# Point mutations in a minibinder against a DUF1722 domain-containing protein

The target is a DUF1722 domain-containing protein from *Liquorilactobacillus capillatus*, and the binder is a 91-residue minibinder.

Target sequence: MNKYWVMARSQSIYEKIKKIATSGQSENEKERTYRSLLAEATQMTPTIVTLRNTYQHVWGYYKKKATMAEKEFYLEELAQLSLKKDRLGPFLAHLAVKYQVQYLLRSRLITDYLTIVDSSTNYFN
Starting binder sequence: LDEYIQGFSPEGQEKIRQLFAEIDEESKGLSVGKVFNLMAEKGKELDQIFEEYPADEDDVNLVKEIFENVIDYALSPALRARAIQEARENN

The two are predicted to dock like this:
Amino acid sequence: MNKYWVMARSQSIYEKIKKIATSGQSENEKERTYRSLLAEATQMTPTIVTLRNTYQHVWGYYKKKATMAEKEFYLEELAQLSLKKDRLGPFLAHLAVKYQVQYLLRSRLITDYLTIVDSSTNYFN
Amino acid sequence: LDEYIQGFSPEGQEKIRQLFAEIDEESKGLSVGKVFNLMAEKGKELDQIFEEYPADEDDVNLVKEIFENVIDYALSPALRARAIQEARENN
Repeated sequence: MNKYWVMARSQSIYEKIKKIATSGQSENEKERTYRSLLAEATQMTPTIVTLRNTYQHVWGYYKKKATMAEKEFYLEELAQLSLKKDRLGPFLAHLAVKYQVQYLLRSRLITDYLTIVDSSTNYFN
Repeated sequence: LDEYIQGFSPEGQEKIRQLFAEIDEESKGLSVGKVFNLMAEKGKELDQIFEEYPADEDDVNLVKEIFENVIDYALSPALRARAIQEARENN
């Protein structure tokens, strides 16, 4: 469940991970390469460019379901994306819950945003 | 799956459903290396499905996105099992 998490840090590393499948390496070499590439990704931080790319991939799950208002908000926040004020990540995580997109709800990137939103919201039960 | 493949013909939808069912079943218990081998095999089959049962670019791209997600999901259990074994060996 690392796909979007890695993509947010480096599309290049993510492409290298995908190429492992056809690399001709042994099974043990494939595992070592995968672990090495994941470790490399942990040394990187998201940029505006990598986040935009990642969010566009996530948007694909909502593209045919979203309301006009949701699409307008997506496009506005995508165009205004900044590392200090990222309203798009939490919005996309919200849509994963709204539309019950199980493929995204199991993703580390989305669950991290859901955790951050929960911790920043003070609810009484 | 079914809500994401409606843009394909009924026969195309059935082929895609069967492929993802095979991935689900065949990925159980595989090591990381074997999951990547499965990805290569099933990726080739998926490309053949798109060639025989064409759909618009958005529909094809979404199925590719889901395919990558499903493979990534299979990789996570394999890594978790390896991490547990390594912890036991260090204790």

Everything below, structures and effects alike, is computed by models, and no experiment has tested any of it.

1. F36V shortens a side chain on the binder's helix 2, in the starting design, which is the best design so far. The replacement is predicted to be deleterious and is not kept. F36 packs against the target's I17, I20, A21, K30 and Y34. V36 still reaches I20, A21 and K30 but loses I17 and Y34. The likely reason is size: valine is too small to cover the greasy patch that the aromatic ring covers.

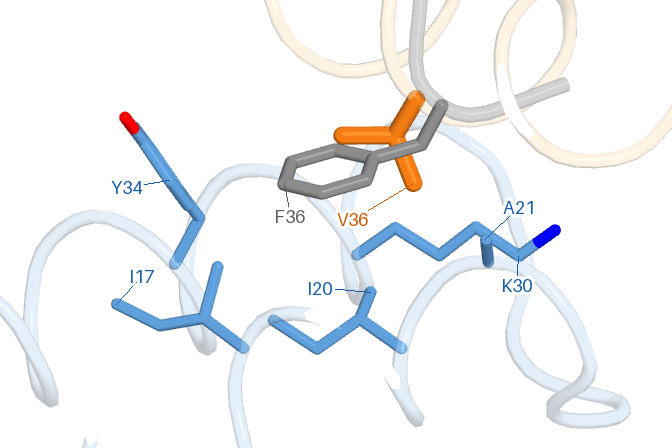
Close-up of F36V with the target's I17, I20, A21, K30 and Y34; the old side chain is gray, the new one orange and the target's residues blue. Dashes in these pictures mark polar contacts in a single prediction; the text goes by what most predictions agree on, which may be fewer bonds.

2. L1F, K34N and E65R are made together, in the N-terminal loop, helix 2 and helix 3. This mutant is predicted to be deleterious, so the best design so far is still the start. Position 1 hardly meets the target's Y103 either way, and N34 keeps the packing on E27. At position 65 the change is bigger: E65 has a salt bridge with K3, hydrogen bonds to Y4 and H57, and packing on Y4, H57 and Y61, while R65 keeps only a backbone hydrogen bond to K3. Placing a positive charge near a lysine may be part of the problem, but the three replacements are not separated here.

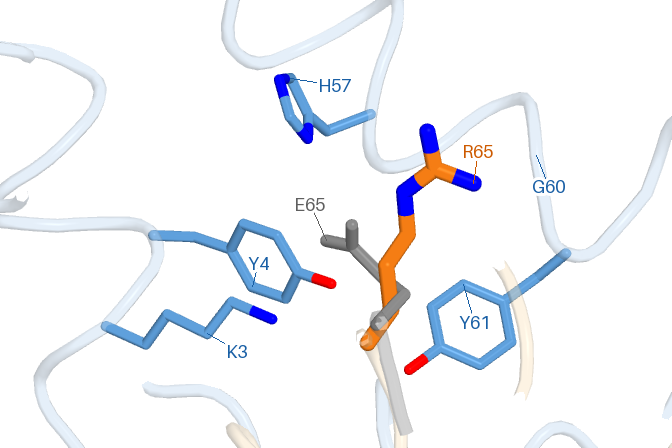
Close-up of E65R with the target's K3, Y4, H57, G60 and Y61.

3. E86Q removes a negative charge near the end of helix 3. It is predicted to be neutral, and the best design so far stays unchanged. E86 forms a salt bridge with the target's R35; Q86 has no lasting contact with the target. Glutamine is similar in size but uncharged, so the salt bridge has to go. That its loss costs so little suggests that this pairing adds little to predicted binding.

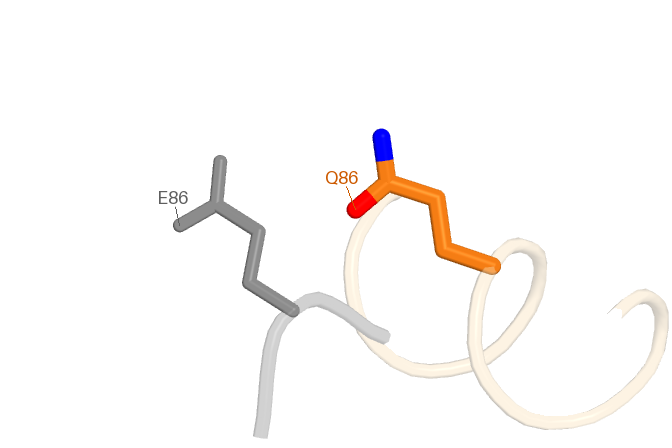
Close-up of E86Q, with the old binder laid onto the new pose; no target residue is close enough to be drawn.

4. L62M swaps one hydrophobic side chain for another on helix 3. The prediction is again neutral, and the replacement is not carried forward. L62 packs on the target's Y61, and M62 does the same while also touching G60. Both side chains are greasy and of similar size, which probably explains why the model hardly distinguishes them.

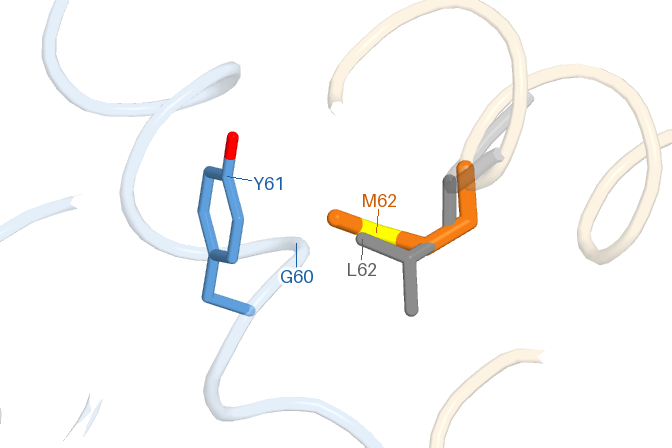
Close-up of L62M with the target's G60 and Y61.

5. N69D puts an acid in place of an amide on helix 3. The replacement is predicted to be beneficial, and the mutant becomes the best design so far. N69 packs on the target's Y103 and hydrogen-bonds to that residue's backbone and to R106. D69 gives these up for a salt bridge with K3, hydrogen bonds to Y4 and Y61, and packing on K3 and Y4. The gain plausibly comes from the new negative charge, which can pair with the lysine as a neutral amide cannot.

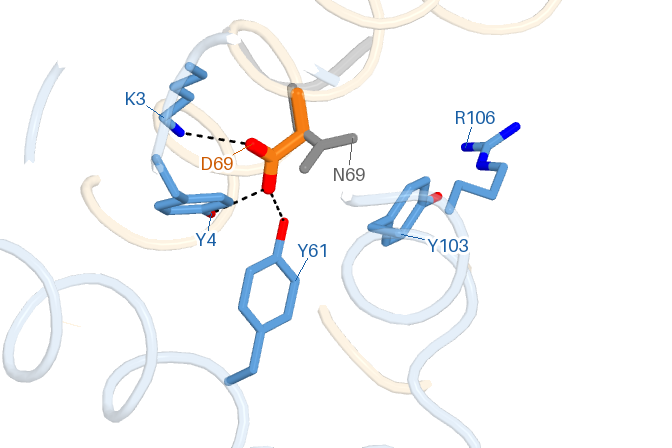
Close-up of N69D with the target's K3, Y4, Y61, Y103 and R106.

6. N37E, on helix 2, is tried on the design carrying D69. It is predicted to be deleterious and is dropped. N37 hydrogen-bonds to both E27 and K30 of the target, whereas E37 makes only slight contact with either. A neutral amide can serve an acid and a base at once; a glutamate probably sits poorly beside the target's own E27.

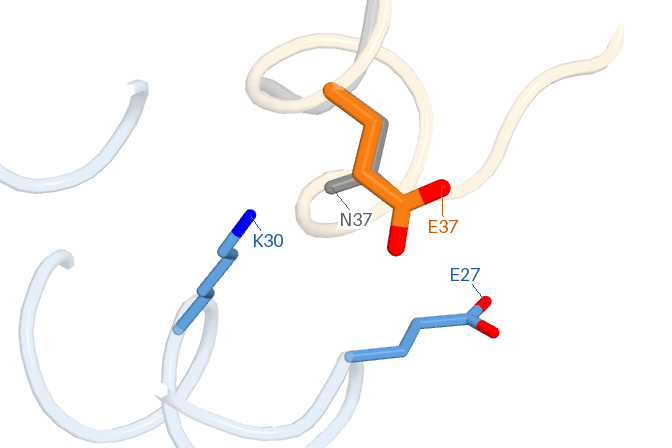
Close-up of N37E with the target's E27 and K30.

7. V32G strips the side chain from a helix 2 position. The model expects this to be deleterious, and V32 stays. V32 packs on the target's E31 and Y34. G32 has only a backbone hydrogen bond to E31, and the neighboring G33 gains one as well. Those polar contacts do not seem to make up for the lost hydrophobic surface against Y34.

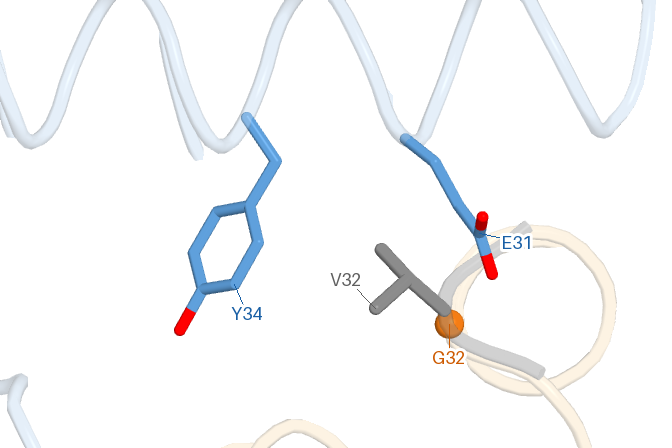
Close-up of V32G with the target's E31 and Y34.

8. V32L, F36L and L62V reshape three hydrophobic positions at once, two on helix 2 and one on helix 3. The mutant is predicted to be strongly deleterious and is discarded. L32 still packs on E31 and Y34, and V62 still packs on Y61. L36, however, is left with K30 alone, having lost the target's I17, I20, A21 and Y34. The loss of the aromatic ring at 36 is the most visible change, though the trial cannot assign blame.

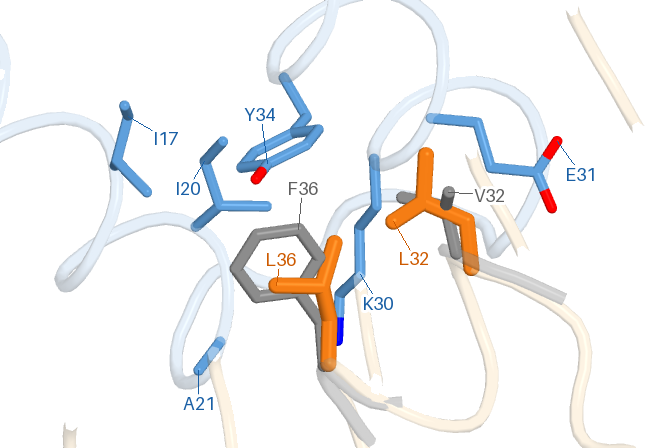
Close-up of F36L and V32L with the target's I17, I20, A21, K30, E31 and Y34.

9. N37A, V70I and E86K combine one helix 2 replacement with two on helix 3. Together they are predicted to be deleterious, and the best design so far does not change. A37 loses the hydrogen bonds to E27 and K30, as its side chain has no polar group to form them. I70 packs on the target's Y103 just as V70 does. K86 has no lasting contact, where E86 pairs with R35 but also lies near the like-charged E31. How much each contributes is unknown.

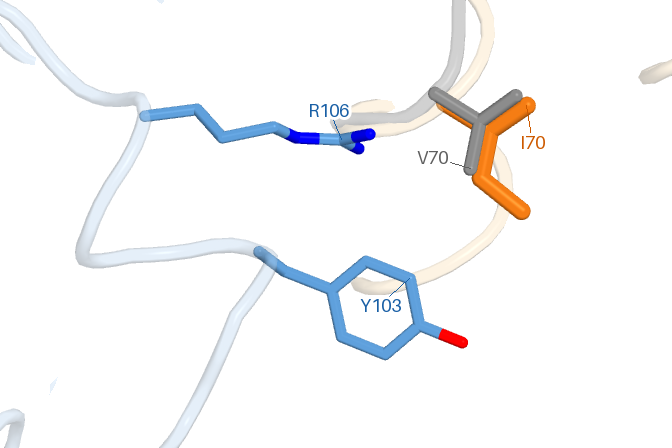
Close-up of V70I with the target's Y103 and R106.

10. E86Y tests an aromatic side chain at the end of helix 3. It is predicted to be neutral and is not adopted. The salt bridge with the target's R35 disappears, as does the like-charge proximity to E31, and Y86 finds no steady contact of its own. A favorable and an unfavorable charge interaction leave together, which may be why the balance barely moves.

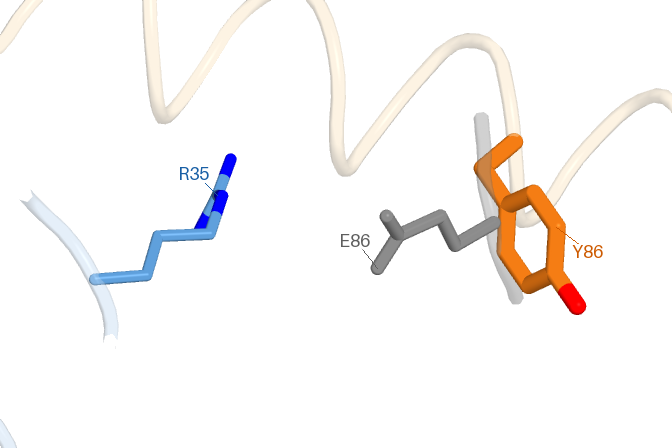
Close-up of E86Y with the target's R35.

11. D58A, D59Q and D69Y remove three acids from helix 3. This mutant is predicted to be strongly deleterious, and all three acids remain. D58 and D59 form salt bridges with the target's K63 and K64; A58 and Q59 have no lasting contacts. Y69 packs on Y103 but lacks D69's salt bridge with K3 and its hydrogen bonds to Y4 and Y61. Losing three negative charges opposite three lysines is a reasonable explanation, with the shares unresolved.

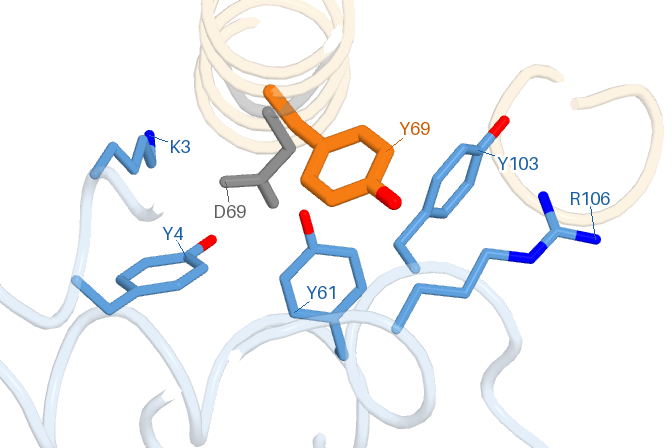
Close-up of D69Y with the target's K3, Y4, Y61, Y103 and R106.

12. F36L now stands alone on helix 2. The replacement is predicted to be deleterious, so F36 is retained. L36 packs on the target's I20 and K30, without F36's contacts to I17, A21 and Y34. Leucine is hydrophobic but lacks the broad aromatic ring, and like the valine tried earlier it seems to fill this patch incompletely.

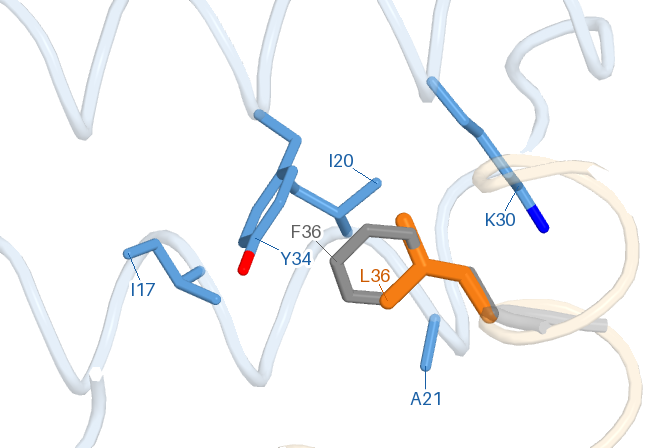
Close-up of F36L with the target's I17, I20, A21, K30 and Y34.

13. L1I, D69Y and E86Y span the N-terminal loop and helix 3. The combination is predicted to be strongly deleterious and goes no further. I1 gains a backbone hydrogen bond to the target's Y103, and Y69 packs on M1 and Y103, but the salt bridge with K3 is gone. E86Y is predicted to be neutral by itself, so suspicion falls on the other two. Lost charge at 69 is the likelier cause, though not an isolated one.

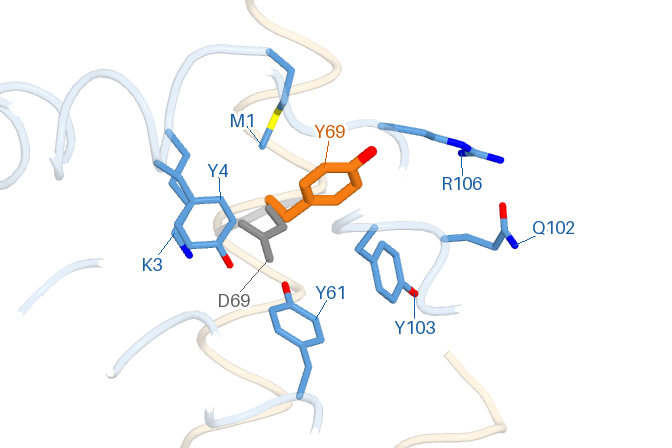
Close-up of D69Y with the target's M1, K3, Y4, Y61, Q102, Y103 and R106.

14. E3D, Y4D and G33L alter two loop residues and one on helix 2. The mutant is predicted to be strongly deleterious, and the best design so far stands. D3 hardly touches K65, with which E3 forms a salt bridge. D4 picks up a salt bridge with that lysine but abandons Y4's packing on the target's Y61 and Y103. L33 adds packing on E27 and K30. Trading an aromatic ring for a small charged group beside two tyrosines may well hurt, but the edits are not separated.

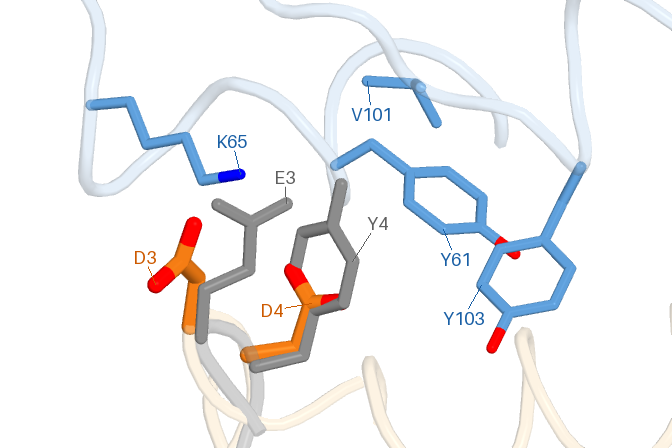
Close-up of Y4D and E3D with the target's Y61, K65, V101 and Y103.

15. E65D, D69S and L75F all fall on helix 3. Their joint effect is predicted to be strongly deleterious, and none is kept. D65 holds on to the contacts with K3 and H57 but loses packing on Y61. S69 retains just a hydrogen bond to Y4, and F75 packs on Y34 as L75 does. Serine has no charge to offer the target's K3, which is a plausible contributor among the three.

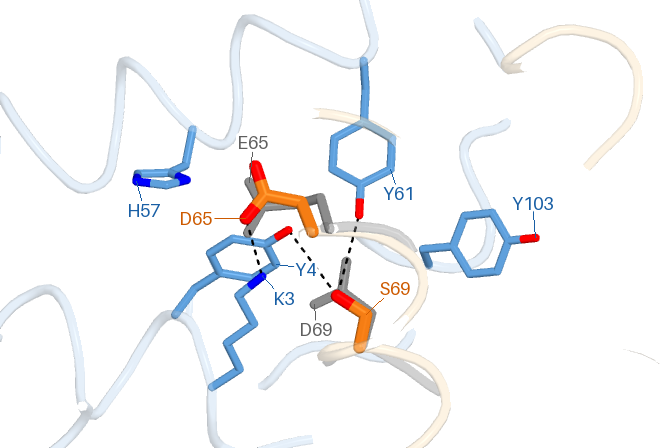
Close-up of D69S and E65D with the target's K3, Y4, H57, Y61 and Y103.

16. E68A cuts back an acid in the middle of helix 3. It is predicted to be deleterious, and E68 stays in place. E68 forms salt bridges with both K3 and K18 of the target and a hydrogen bond to Y14, while A68 merely packs on K3. Alanine has neither charge nor polar group, so the likely cost is the loss of an acid shared by two lysines.

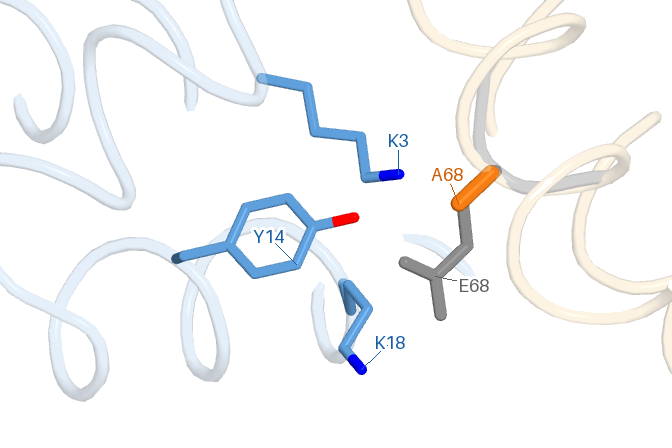
Close-up of E68A with the target's K3, Y14 and K18.

17. E65R returns without companions. The prediction is deleterious once more, and E65 is kept. R65 retains a backbone hydrogen bond to K3, bonds to the backbone of H57 and packs on Y61, but the salt bridge with K3 is lost. An arginine next to the target's lysine puts like charges together, the probable reason that the remaining contacts are not enough.

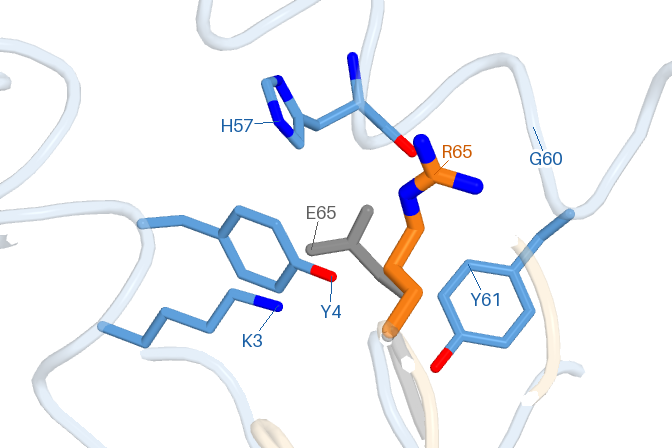
Close-up of E65R with the target's K3, Y4, H57, G60 and Y61.

18. Y73W, L75F and R80Y enlarge or add aromatic side chains on helix 3. The mutant is predicted to be deleterious and is set aside. On paper the contacts grow: W73 packs on M1 as well as R106, F75 stays on Y34, and Y80 reaches N2. The one listed loss is the salt bridge between the binder's R82 and the target's E31. The contacts alone do not clearly explain the result.

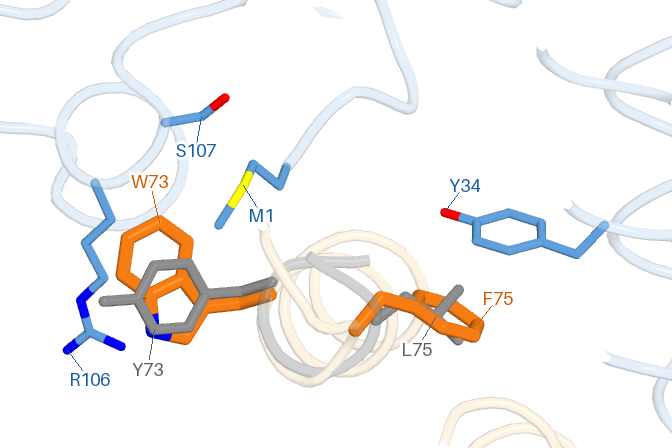
Close-up of Y73W and L75F with the target's M1, Y34, R106 and S107.

19. Q18E, Y73E and P77Q change one residue on helix 1 and two on helix 3. Together they are predicted to be beneficial, and the mutant becomes the best design so far. Positions 18 and 77 have no steady target contact before or after. E73 packs on the target's R106, as Y73 does, and an acid beside an arginine is a sensible match. Even so, the contacts do not show which replacement matters.

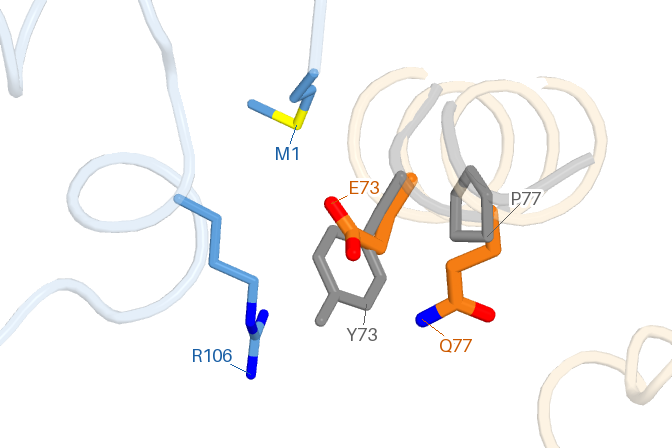
Close-up of Y73E and P77Q with the target's M1 and R106.

The overall best is therefore the starting design plus N69D, Q18E, Y73E and P77Q. It is predicted to be far better than the start, with a confidently modelled interface.

Final binder sequence: LDEYIQGFSPEGQEKIRELFAEIDEESKGLSVGKVFNLMAEKGKELDQIFEEYPADEDDVNLVKEIFEDVIDEALSQALRARAIQEARENN

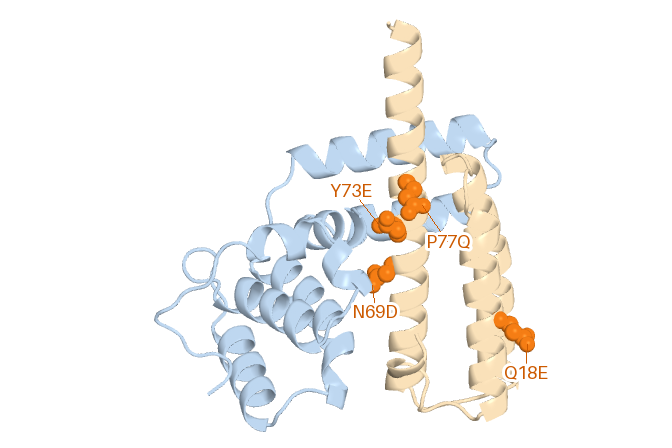
The whole final complex, with the target in pale blue, the binder in pale orange and the side chains that differ from the start as orange spheres.

## What this target wants from a binder

The predictions favor acids on helix 3 facing the target's lysines. E65 and E68 should stay acidic: E65R and E68A are each deleterious alone. Position 69 favors aspartate over asparagine; tyrosine and serine appear only in poor combinations, so their own costs are uncertain. D58 and D59 pair with K63 and K64, but they were only tested together with D69Y.

Helix 2 needs a hydrophobic face. Phenylalanine is preferred at 36, where valine and leucine each fall short alone, and V32 should not become glycine. At 37, a neutral amide that can bond to both E27 and K30 looks better than glutamate; alanine was tried only in company.

Some positions are forgiving. L62 tolerates methionine, and E86 tolerates glutamine or tyrosine. Y4's packing on Y61 and Y103 seems worth keeping, though its replacement was never isolated. Glutamate at 73 belongs to a favorable trio, without proof that it drives the gain.

What to avoid, then, is positive charge near K3, small side chains in the patch around I20, and the assumption that more contacts mean stronger predicted binding.